A protein surface that mixes greasy side chains, charges and bare backbone asks a binder to do several kinds of chemistry at once. Hydrocarbon needs covering, while any polar group that loses its water needs a new partner. The site considered here, on a C_GCAxxG_C_C family protein from Paludibacteraceae, is such a surface, and the binder is a nanobody. All structures and binding effects below come from computation, and none is an experimental finding.

Target sequence: MSRKKSEEYFHVLPENLNCAQALLKGFQKEFTISDAEIEEFRAWGGGRAEGGICGALFAAERLLRQAGKPSIESEFIAATGHRNCPDIKESAFPCPHCVRIADELVEKKL

Starting nanobody: QVQLQQSGGGLVQAGGSLRLSCAASGRTSSILTTGWFRQAPGKEREFVGGITLGFDILTYADSVRGRFTISRDDAKATVYLQMNSLKPEDTAVYYCATVVPRPLRGGYDTEDIWGQGTQVTVSS

Computed backbone of the complex, before any changes:
Amino acid sequence: MSRKKSEEYFHVLPENLNCAQALLKGFQKEFTISDAEIEEFRAWGGGRAEGGICGALFAAERLLRQAGKPSIESEFIAATGHRNCPDIKESAFPCPHCVRIADELVEKKL
Amino acid sequence: QVQLQQSGGGLVQAGGSLRLSCAASGRTSSILTTGWFRQAPGKEREFVGGITLGFDILTYADSVRGRFTISRDDAKATVYLQMNSLKPEDTAVYYCATVVPRPLRGGYDTEDIWGQGTQVTVSS
């Protein structure tokens, strides 16, 4: 059975996970991520990570670094047009797609 | 500035069906997800089911899975809860809620906007 993808957790009720949390949740088994760690990442969604970086990208880079794998930043920017979470109030690129792309790129590097 | 208007509740015999509506107005393009909750007298509010508006991800509480179906009509900015095979224990006030972005310094968080509630009563 295939892994439930990160976009399938993004703002899905009742948990209402943000993009950073959803990225971690999608790889929870693969990285043995605790529920407490996922809750801590509430602080890093919505463009709140350093420099306004996309929360999905932020979480993805954290997991890749942990696994000793190359960054996906260049590929992410090529696919979405942005390194930083688009201003959600003004975004032309849908946030669910950012989560999907980050998930796909992490999976390719594993 | 999203507002929700609910409709569709009422009294029904066990085994019957009802459809609830949750119509959104205002900045409806900002809605991230819509969910249904219910609260029976003397009990805590519980999640019933929800749908995300990006990829239409559907989630249902175990107690309603197979009996309740969520759908939406984008043209009307309306989410529906189709309730079939109703049981007396489904009796509750049903609320819809939407998750919308709330601006913060350097980003955003979310807030919930709630409908007014609709009584559903299932008689045995």
């Amino acid at each position: 059975m295939s892994r439930k993808k990160s976009e399938e957790y993004f703002h899905v009720l009742p948990e209402n996970l943000n993009c950073a949390q959803a990225l971690l949740k999608g790889f929870q088994k693969e990285f043995t991520i605790s529920d407490a760690e996922i809750e801590e990442f509430r602080a890093w969604g919505g463009g709140r990570a350093e420099g306004g970086i996309c929360g999905a990208l932020f979480a993805a880079e954290r997991l890749l670094r942990q696994a000793g794998k190359p960054s996906i930043e260049s590929e992410f920017i090529a696919a979405t047009g942005h390194r930083n979470c688009p201003d959600i109030k003004e975004s032309a690129f849908p946030c669910p797609h950012c989560v999907r792309i980050a998930d796909e790129l992490v999976e390719k590097k594993l | 500035q999203v507002q929700l208007q609910q409709s569709g509740g009422g009294l029904v015999q066990a085994g019957g069906s009802l459809r609830l509506s949750c119509a959104a107005s205002g900045r409806t393009s900002s809605i991230l997800t819509t969910g249904w909750f219910r609260q029976a007298p003397g009990k805590e509010r519980e999640f019933v089911g929800g749908i995300t508006l990006g990829f239409d991800i559907l989630t249902y509480a175990d107690s309603v899975r197979g009996r309740f179906t969520i759908s939406r009509d984008d043209a009307k900015a309306t989410v529906y809860l189709q309730m079939n095979s109703l049981k007396p224990e489904d009796t509750a006030v049903y609320y819809c809620a939407t998750v919308v972005p709330r601006p913060l310094r350097g980003g955003y968080d979310t807030e919930d906007i709630w409908g007014q509630g609709t009584q559903v009563t299932v008689s045995s």

Numbering runs sequentially along each chain, without antibody conventions. A target loop carrying H11, V12, L13, P14 and N16 meets the nanobody's CDR1 residues L32 and T33, framework residues F37 and F47, and CDR2 residue T52. Also in CDR2, F55 and I57 reach the target's helices. From CDR3, V99 and T110 contact target N16, Y108 meets G46 on another loop, and D109 forms a salt bridge with R48.

In each round, a script makes replacements in the nanobody, and the variant is compared with the baseline, the best design so far.

Round 1 combines G35→L in CDR1 with F55→L in CDR2, and the variant is predicted to bind far worse than the starting design. F55 lies against target E7, P96, H97 and R100, while G35 only grazes L13. The variant cannot be placed reliably, so its contacts are unknown. Leucine may be a poor substitute for a flat ring, or too bulky where glycine had no side chain.

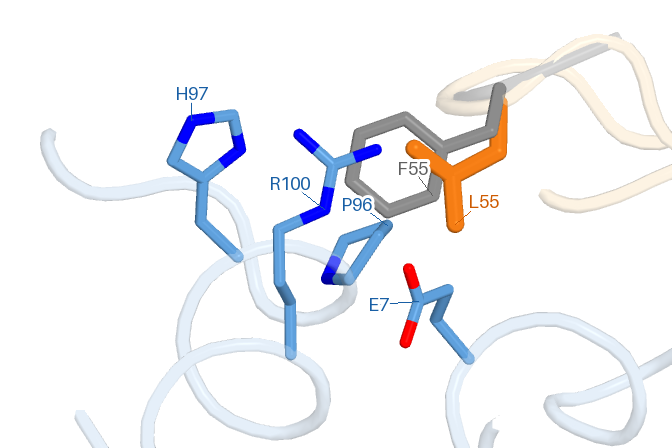
F55→L laid onto the earlier pose near target E7, P96, H97 and R100, with the old side chain gray, the new one orange and target residues blue. These views use one predicted model apiece and draw its polar contacts as dashes; the text counts only contacts that most of the models share.

Round 2 tries I57→L in CDR2 and Y108→G in CDR3, and predicted affinity comes out behind the baseline. I57 rests on target E8 and V12. Y108 touches G46 and I88 and shares a backbone-to-backbone hydrogen bond with G46. No dependable pose emerges. Glycine could still make that bond, but it removes the ring and may loosen the loop, while leucine shifts the branch point at 57.

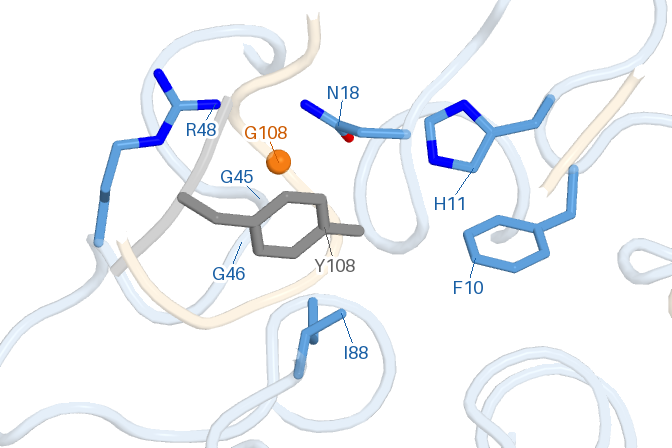
Y108→G laid onto the earlier pose, near target G46, R48 and I88.

Round 3 pairs F55→M with T59→W, both in CDR2. Our model suggests that they greatly hinder recognition of the target, and it settles on no binding arrangement. Methionine is hydrophobic but offers no rigid face to target P96 and H97. Tryptophan adds considerable bulk where T59 just brushes V12 and L13. Either could be responsible.

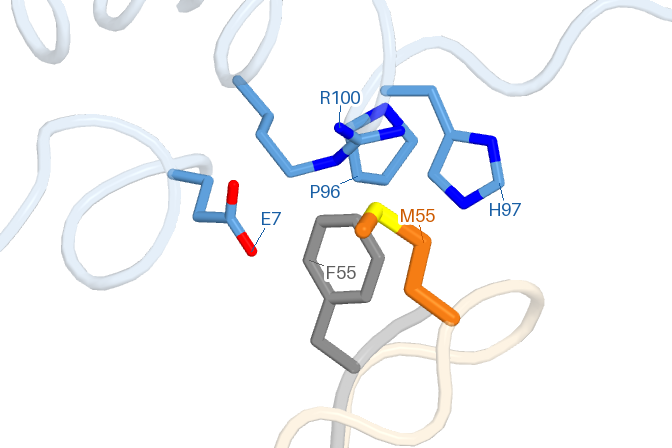
F55→M with target E7, P96, H97 and R100.

In round 4, with I57→E in CDR2 and T110→E in CDR3, interaction is expected to be strongly disfavoured. The geometry is uncertain, but I57 sits against target E8 and V12, so glutamate would put an acid beside another acid and a hydrophobic group. At 110, the longer side chain may overshoot threonine's hydrogen-bond partner, target N16.

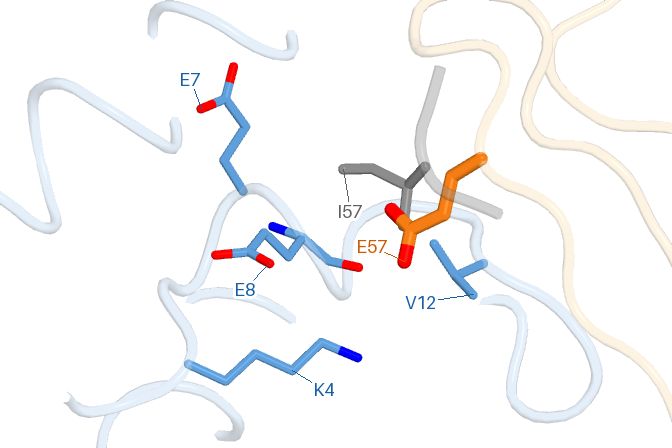
I57→E with target K4, E7, E8 and V12.

Round 5 brings L32→N, F55→Y and Y108→H, one in each CDR, and the variant is expected to bind much worse than the baseline. The originals cover target H11, the patch around P96, and G46, respectively. Each replacement makes a contacting side chain more polar, which could raise the cost of shedding water. Without a trustworthy pose, that remains conjecture.

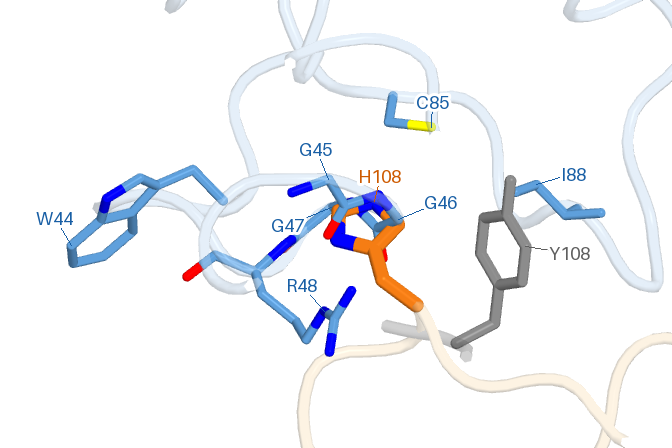
Y108→H laid onto the earlier pose, near target G46, R48 and I88.

Round 6 makes G35→E in CDR1 with L104→W and Y108→N in CDR3. Computed affinity falls far behind, and the complex is again poorly defined. Glutamate introduces charge near the hydrophobic target L13, tryptophan enlarges a residue that only skims R48, and asparagine gives up the ring beside G46 and I88. Their effects cannot be separated.

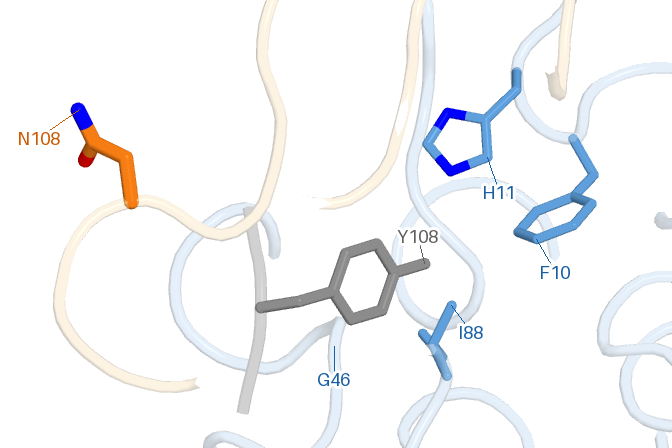
Y108→N laid onto the earlier pose, near target F10, H11, G46 and I88.

Round 7 changes CDR2 with T52→Q and I57→V, which the model suggests enhance recognition. T52 simply leaned on target V12. Q52 keeps that contact and adds hydrogen bonds to the backbone of E7 and F10, plausibly because its longer side chain carries an amide within reach. V57 retains isoleucine's contacts with E8 and V12, and nanobody T33 gains a bond to the backbone of H11. The credit belongs to the pair, and both are carried into the new baseline.

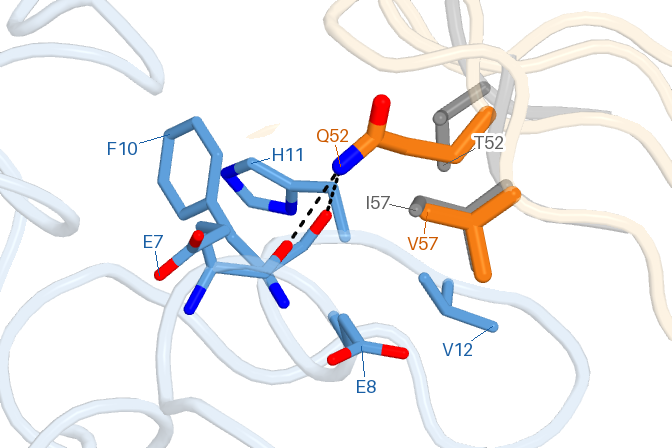
T52→Q and I57→V with target E7, E8, F10, H11 and V12.

Round 8 introduces G35→Y, Q52→M and G106→Q across the three CDRs, and interaction is predicted to be heavily disfavoured. No reliable pose is found. Methionine is about as long as glutamine but lacks the amide that bonds to target E7 and F10. The glycines, near L13 and the G46–R48 loop respectively, may also have little room to grow.

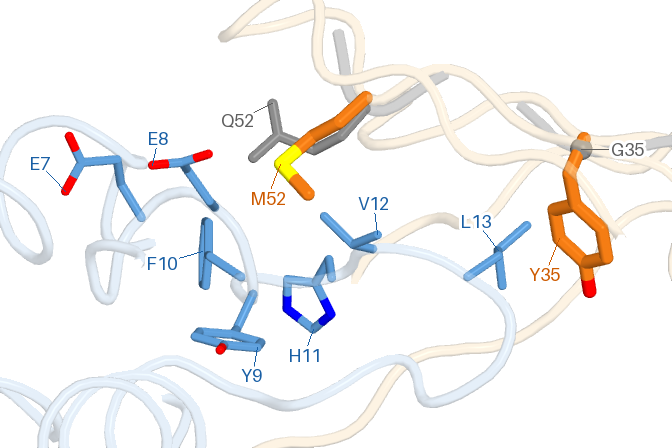
Q52→M and G35→Y laid onto the earlier pose, beside target residues E7 through L13.

Round 9 combines L32→D in CDR1 with G106→P and Y108→H in CDR3, and the variant is predicted to bind worse than the baseline. D32 keeps leucine's contact with target H11 and adds a hydrogen bond, and nanobody T110 now touches H11 too. However, Y108's bonds to G46 and R48 disappear, leaving H108 and P106 only fleetingly near R48. Those bonds involved backbone, so the CDR3 loop has probably shifted, perhaps constrained by proline. A new hydrogen bond does not guarantee a net gain.

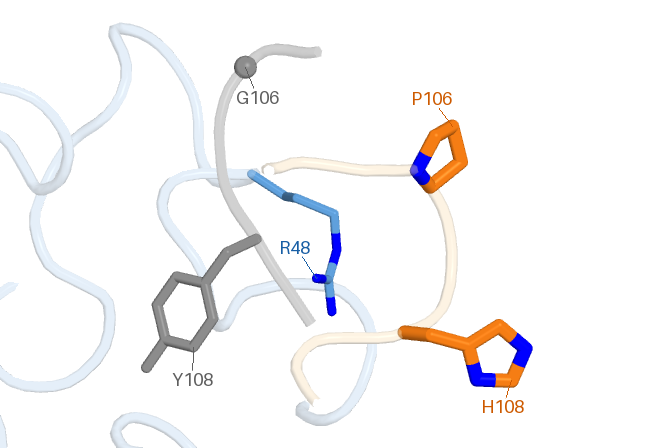
Y108→H and G106→P near target R48, with the old binder laid onto the new pose.

With round 10's Q52→K in CDR2 and T110→S in CDR3, predicted affinity comes out far behind. The variant has no well-defined pose. Lysine can donate hydrogen bonds, but its charge and shape may suit the backbone of target E7 and F10 less well than an amide. Serine keeps the hydroxyl available to N16 while losing threonine's methyl group.

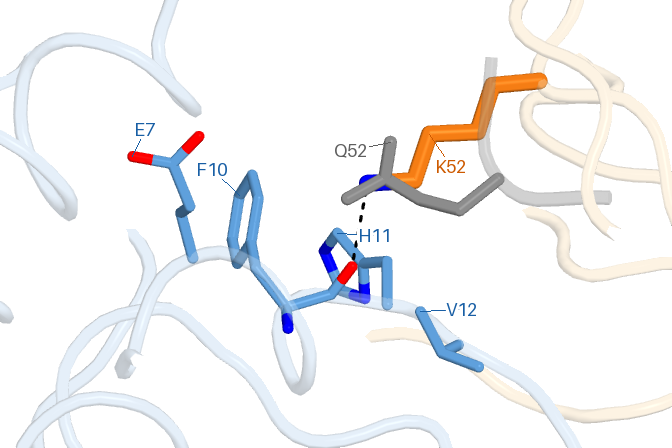
Q52→K with target E7, F10, H11 and V12.

Round 11 tests T34→N in CDR1 and Y108→I in CDR3, which our model suggests leave recognition about the same. Position 34 is marginal to target L13 before and after. I108 preserves the backbone bond to G46 and rests against K89, although the bond to R48 and nanobody V99's contact with N16 drop away. An aromatic ring at 108 therefore seems dispensable if a hydrophobic side chain keeps the backbone in place. The baseline stays.

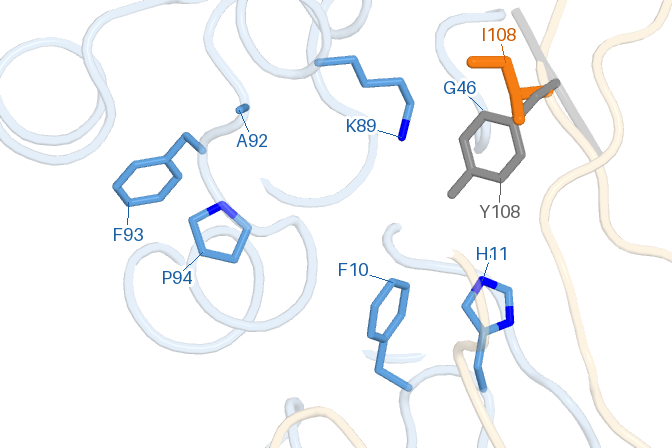
Y108→I with target G46, K89 and nearby residues.

In round 12, under the CDR3 replacements T110→D and D112→Y, interaction is expected to be favoured. D110 maintains threonine's hydrogen bond to target N16. D112 had no lasting contact, whereas Y112 lies against L13 and also hydrogen-bonds to N16. Tyrosine's mix of ring and hydroxyl plausibly suits these hydrophobic and polar neighbours, though it is not tested alone. Nanobody V57 loses touch with E8, but both replacements join the baseline.

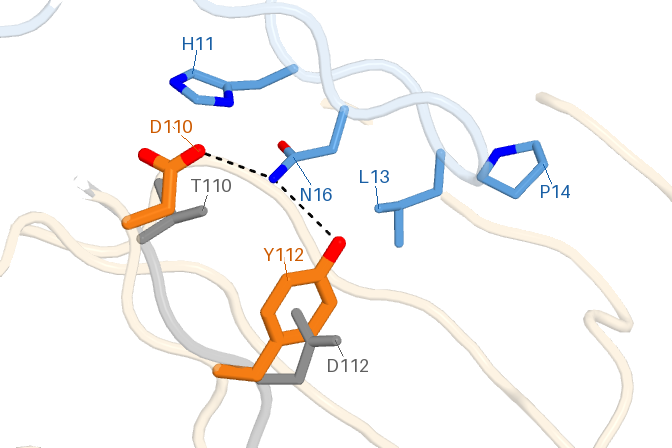
T110→D and D112→Y with target H11, L13, P14 and N16.

Round 13 makes L32→V in CDR1 with P101→I and L104→S in CDR3, and the variant is predicted to bind better than the baseline. V32 still touches target H11, and I101 now meets it too, where proline made no steady contact. S104 merely grazes R48, which leucine was no longer reaching. Elsewhere, nanobody V57 regains E8, R105 makes a backbone hydrogen bond with R48, and Y108 reaches P86, while T33 rests less on H11. A snugger fit around the histidine and a resettled CDR3 may both contribute. All three replacements are kept.

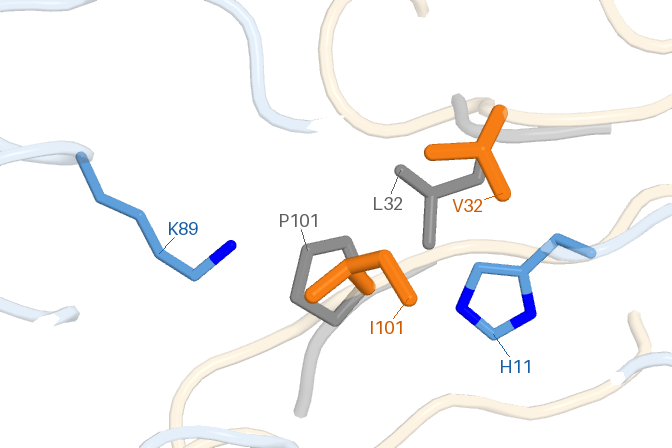
L32→V and P101→I with target H11 and K89.

Round 14 takes Q52→K in CDR2 with Y108→N and Y112→R in CDR3. Modelled affinity drops far behind, with no credible pose. The replacements remove the amide serving target E7 and F10, the ring against G46, P86 and K89, and the ring against L13 and N16. Disturbing so much at once makes blame impossible to assign.

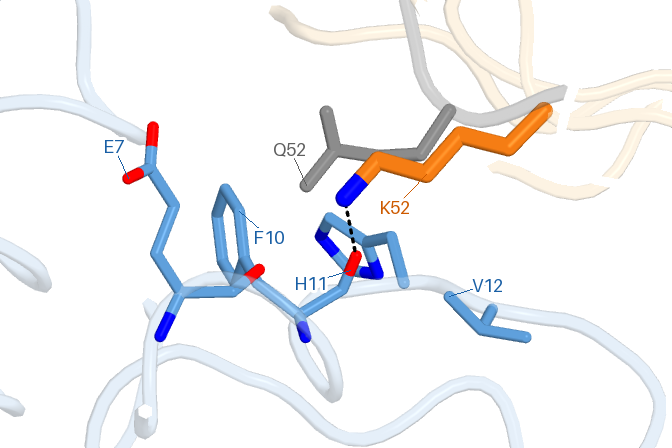
Q52→K beside target E7, F10, H11 and V12.

Round 15 applies Q52→I and F55→Y in CDR2 and Y112→Q in CDR3, which are predicted to hinder recognition severely. I52 still touches target V12 but cannot make glutamine's hydrogen bonds. Y55 keeps P96 and H97 while losing E7 and R100, and Q112 keeps L13 while losing N16. Nanobody T33 and V99 pick up contact with H11, and V32 moves from H11 to F10, but T33 lets go of L13 and V57 of V12. Hydrophobic contact alone appears not to make up for the lost polar anchoring.

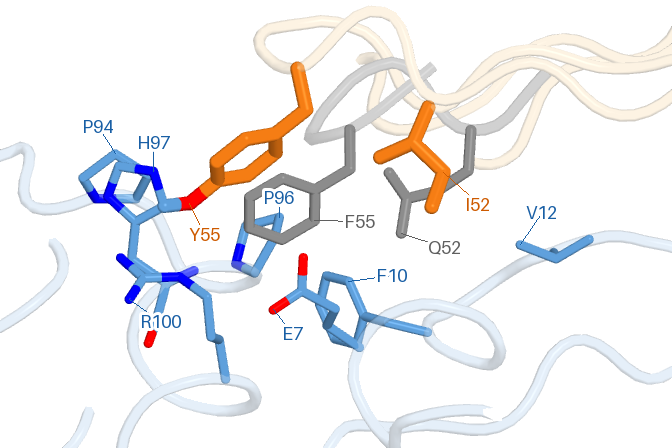
F55→Y and Q52→I with target E7, F10, V12, P96, H97 and R100.

For round 16, D56→G and V57→T in CDR2, the model expects interaction to be disfavoured. Neither residue at 56 makes steady contact. Threonine resembles valine in shape, yet T57 holds only target V12 and loses E8. Nanobody Q52 also loses its bond to E7, although S104 gains one to R48. The added hydroxyl or the more flexible glycine may unsettle CDR2.

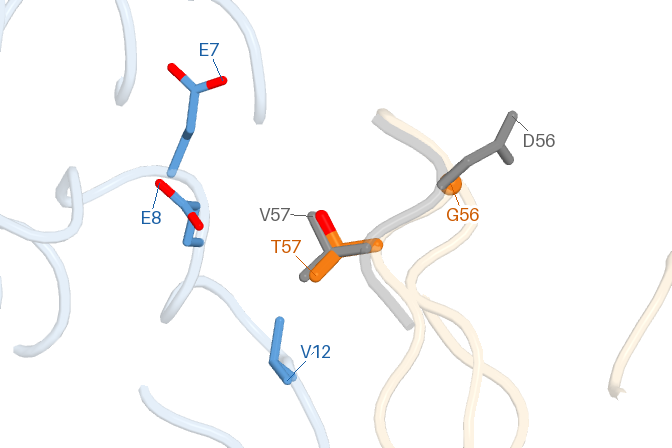
V57→T and D56→G with target E7, E8 and V12.

Round 17 combines T59→F in CDR2 with R105→N and G107→Q in CDR3, and the variant is expected to bind about the same as the baseline. F59 settles onto target V12 and L13, which threonine only brushed, but nanobody Q52 and V57 lose contact with V12. Likewise, Q107 leans on R48 more than glycine did, while N105 loses arginine's backbone bond to it. Despite further contacts from V32 to F10 and V99 to H11, gains and losses seem to cancel, and nothing is carried forward.

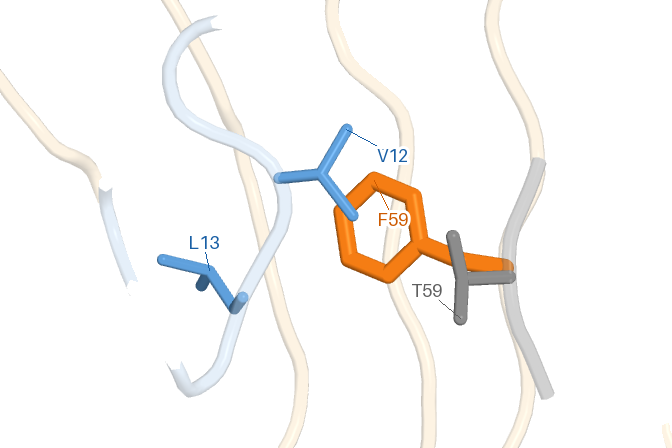
T59→F with target V12 and L13.

The best design is the one from round 13, carrying L32→V, T52→Q, I57→V, P101→I, L104→S, T110→D and D112→Y. It is predicted to bind far better than the starting nanobody, with a confidently modelled interface.

Final nanobody: QVQLQQSGGGLVQAGGSLRLSCAASGRTSSIVTTGWFRQAPGKEREFVGGIQLGFDVLTYADSVRGRFTISRDDAKATVYLQMNSLKPEDTAVYYCATVVIRPSRGGYDDEYIWGQGTQVTVSS

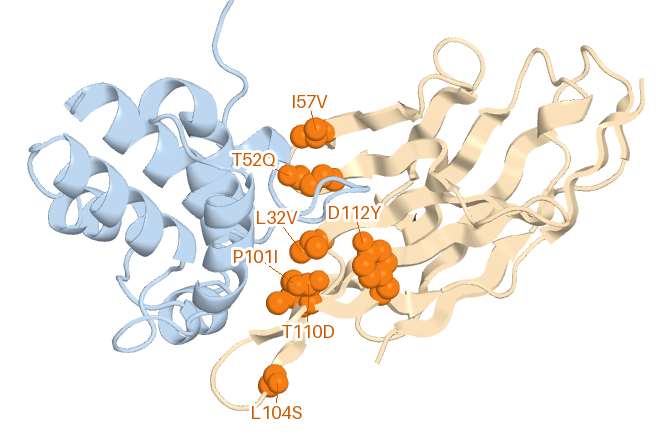
The whole final complex, with the target pale blue, the nanobody pale orange and side chains that differ from the start as orange spheres.

Because the replacements came in groups, the lessons are inferences. The predictions favour hydrophobic cover for the target loop from H11 to P14, supplied by nanobody V32 and I101 at H11, V57 at V12, and F37, F47 and Y112 around L13. They also favour precisely placed polar groups: Q52 and T33 bonding to target backbone, a short hydrogen-bonding residue such as D110 at N16, and acidic D109 at R48. Phenylalanine is preferred at 55, against target P96 and H97. At 108, tyrosine or isoleucine can maintain the backbone bond to G46.

The predictions discourage polar residues at nanobody positions 32 and 57, glycine or small polar residues at 108, and giving up Q52, F55 or Y112. Every variant that replaces G35 or G106 also fares worse in the model, so both are best left alone. Above all, the modelled site favours new contacts that leave its existing backbone hydrogen bonds intact.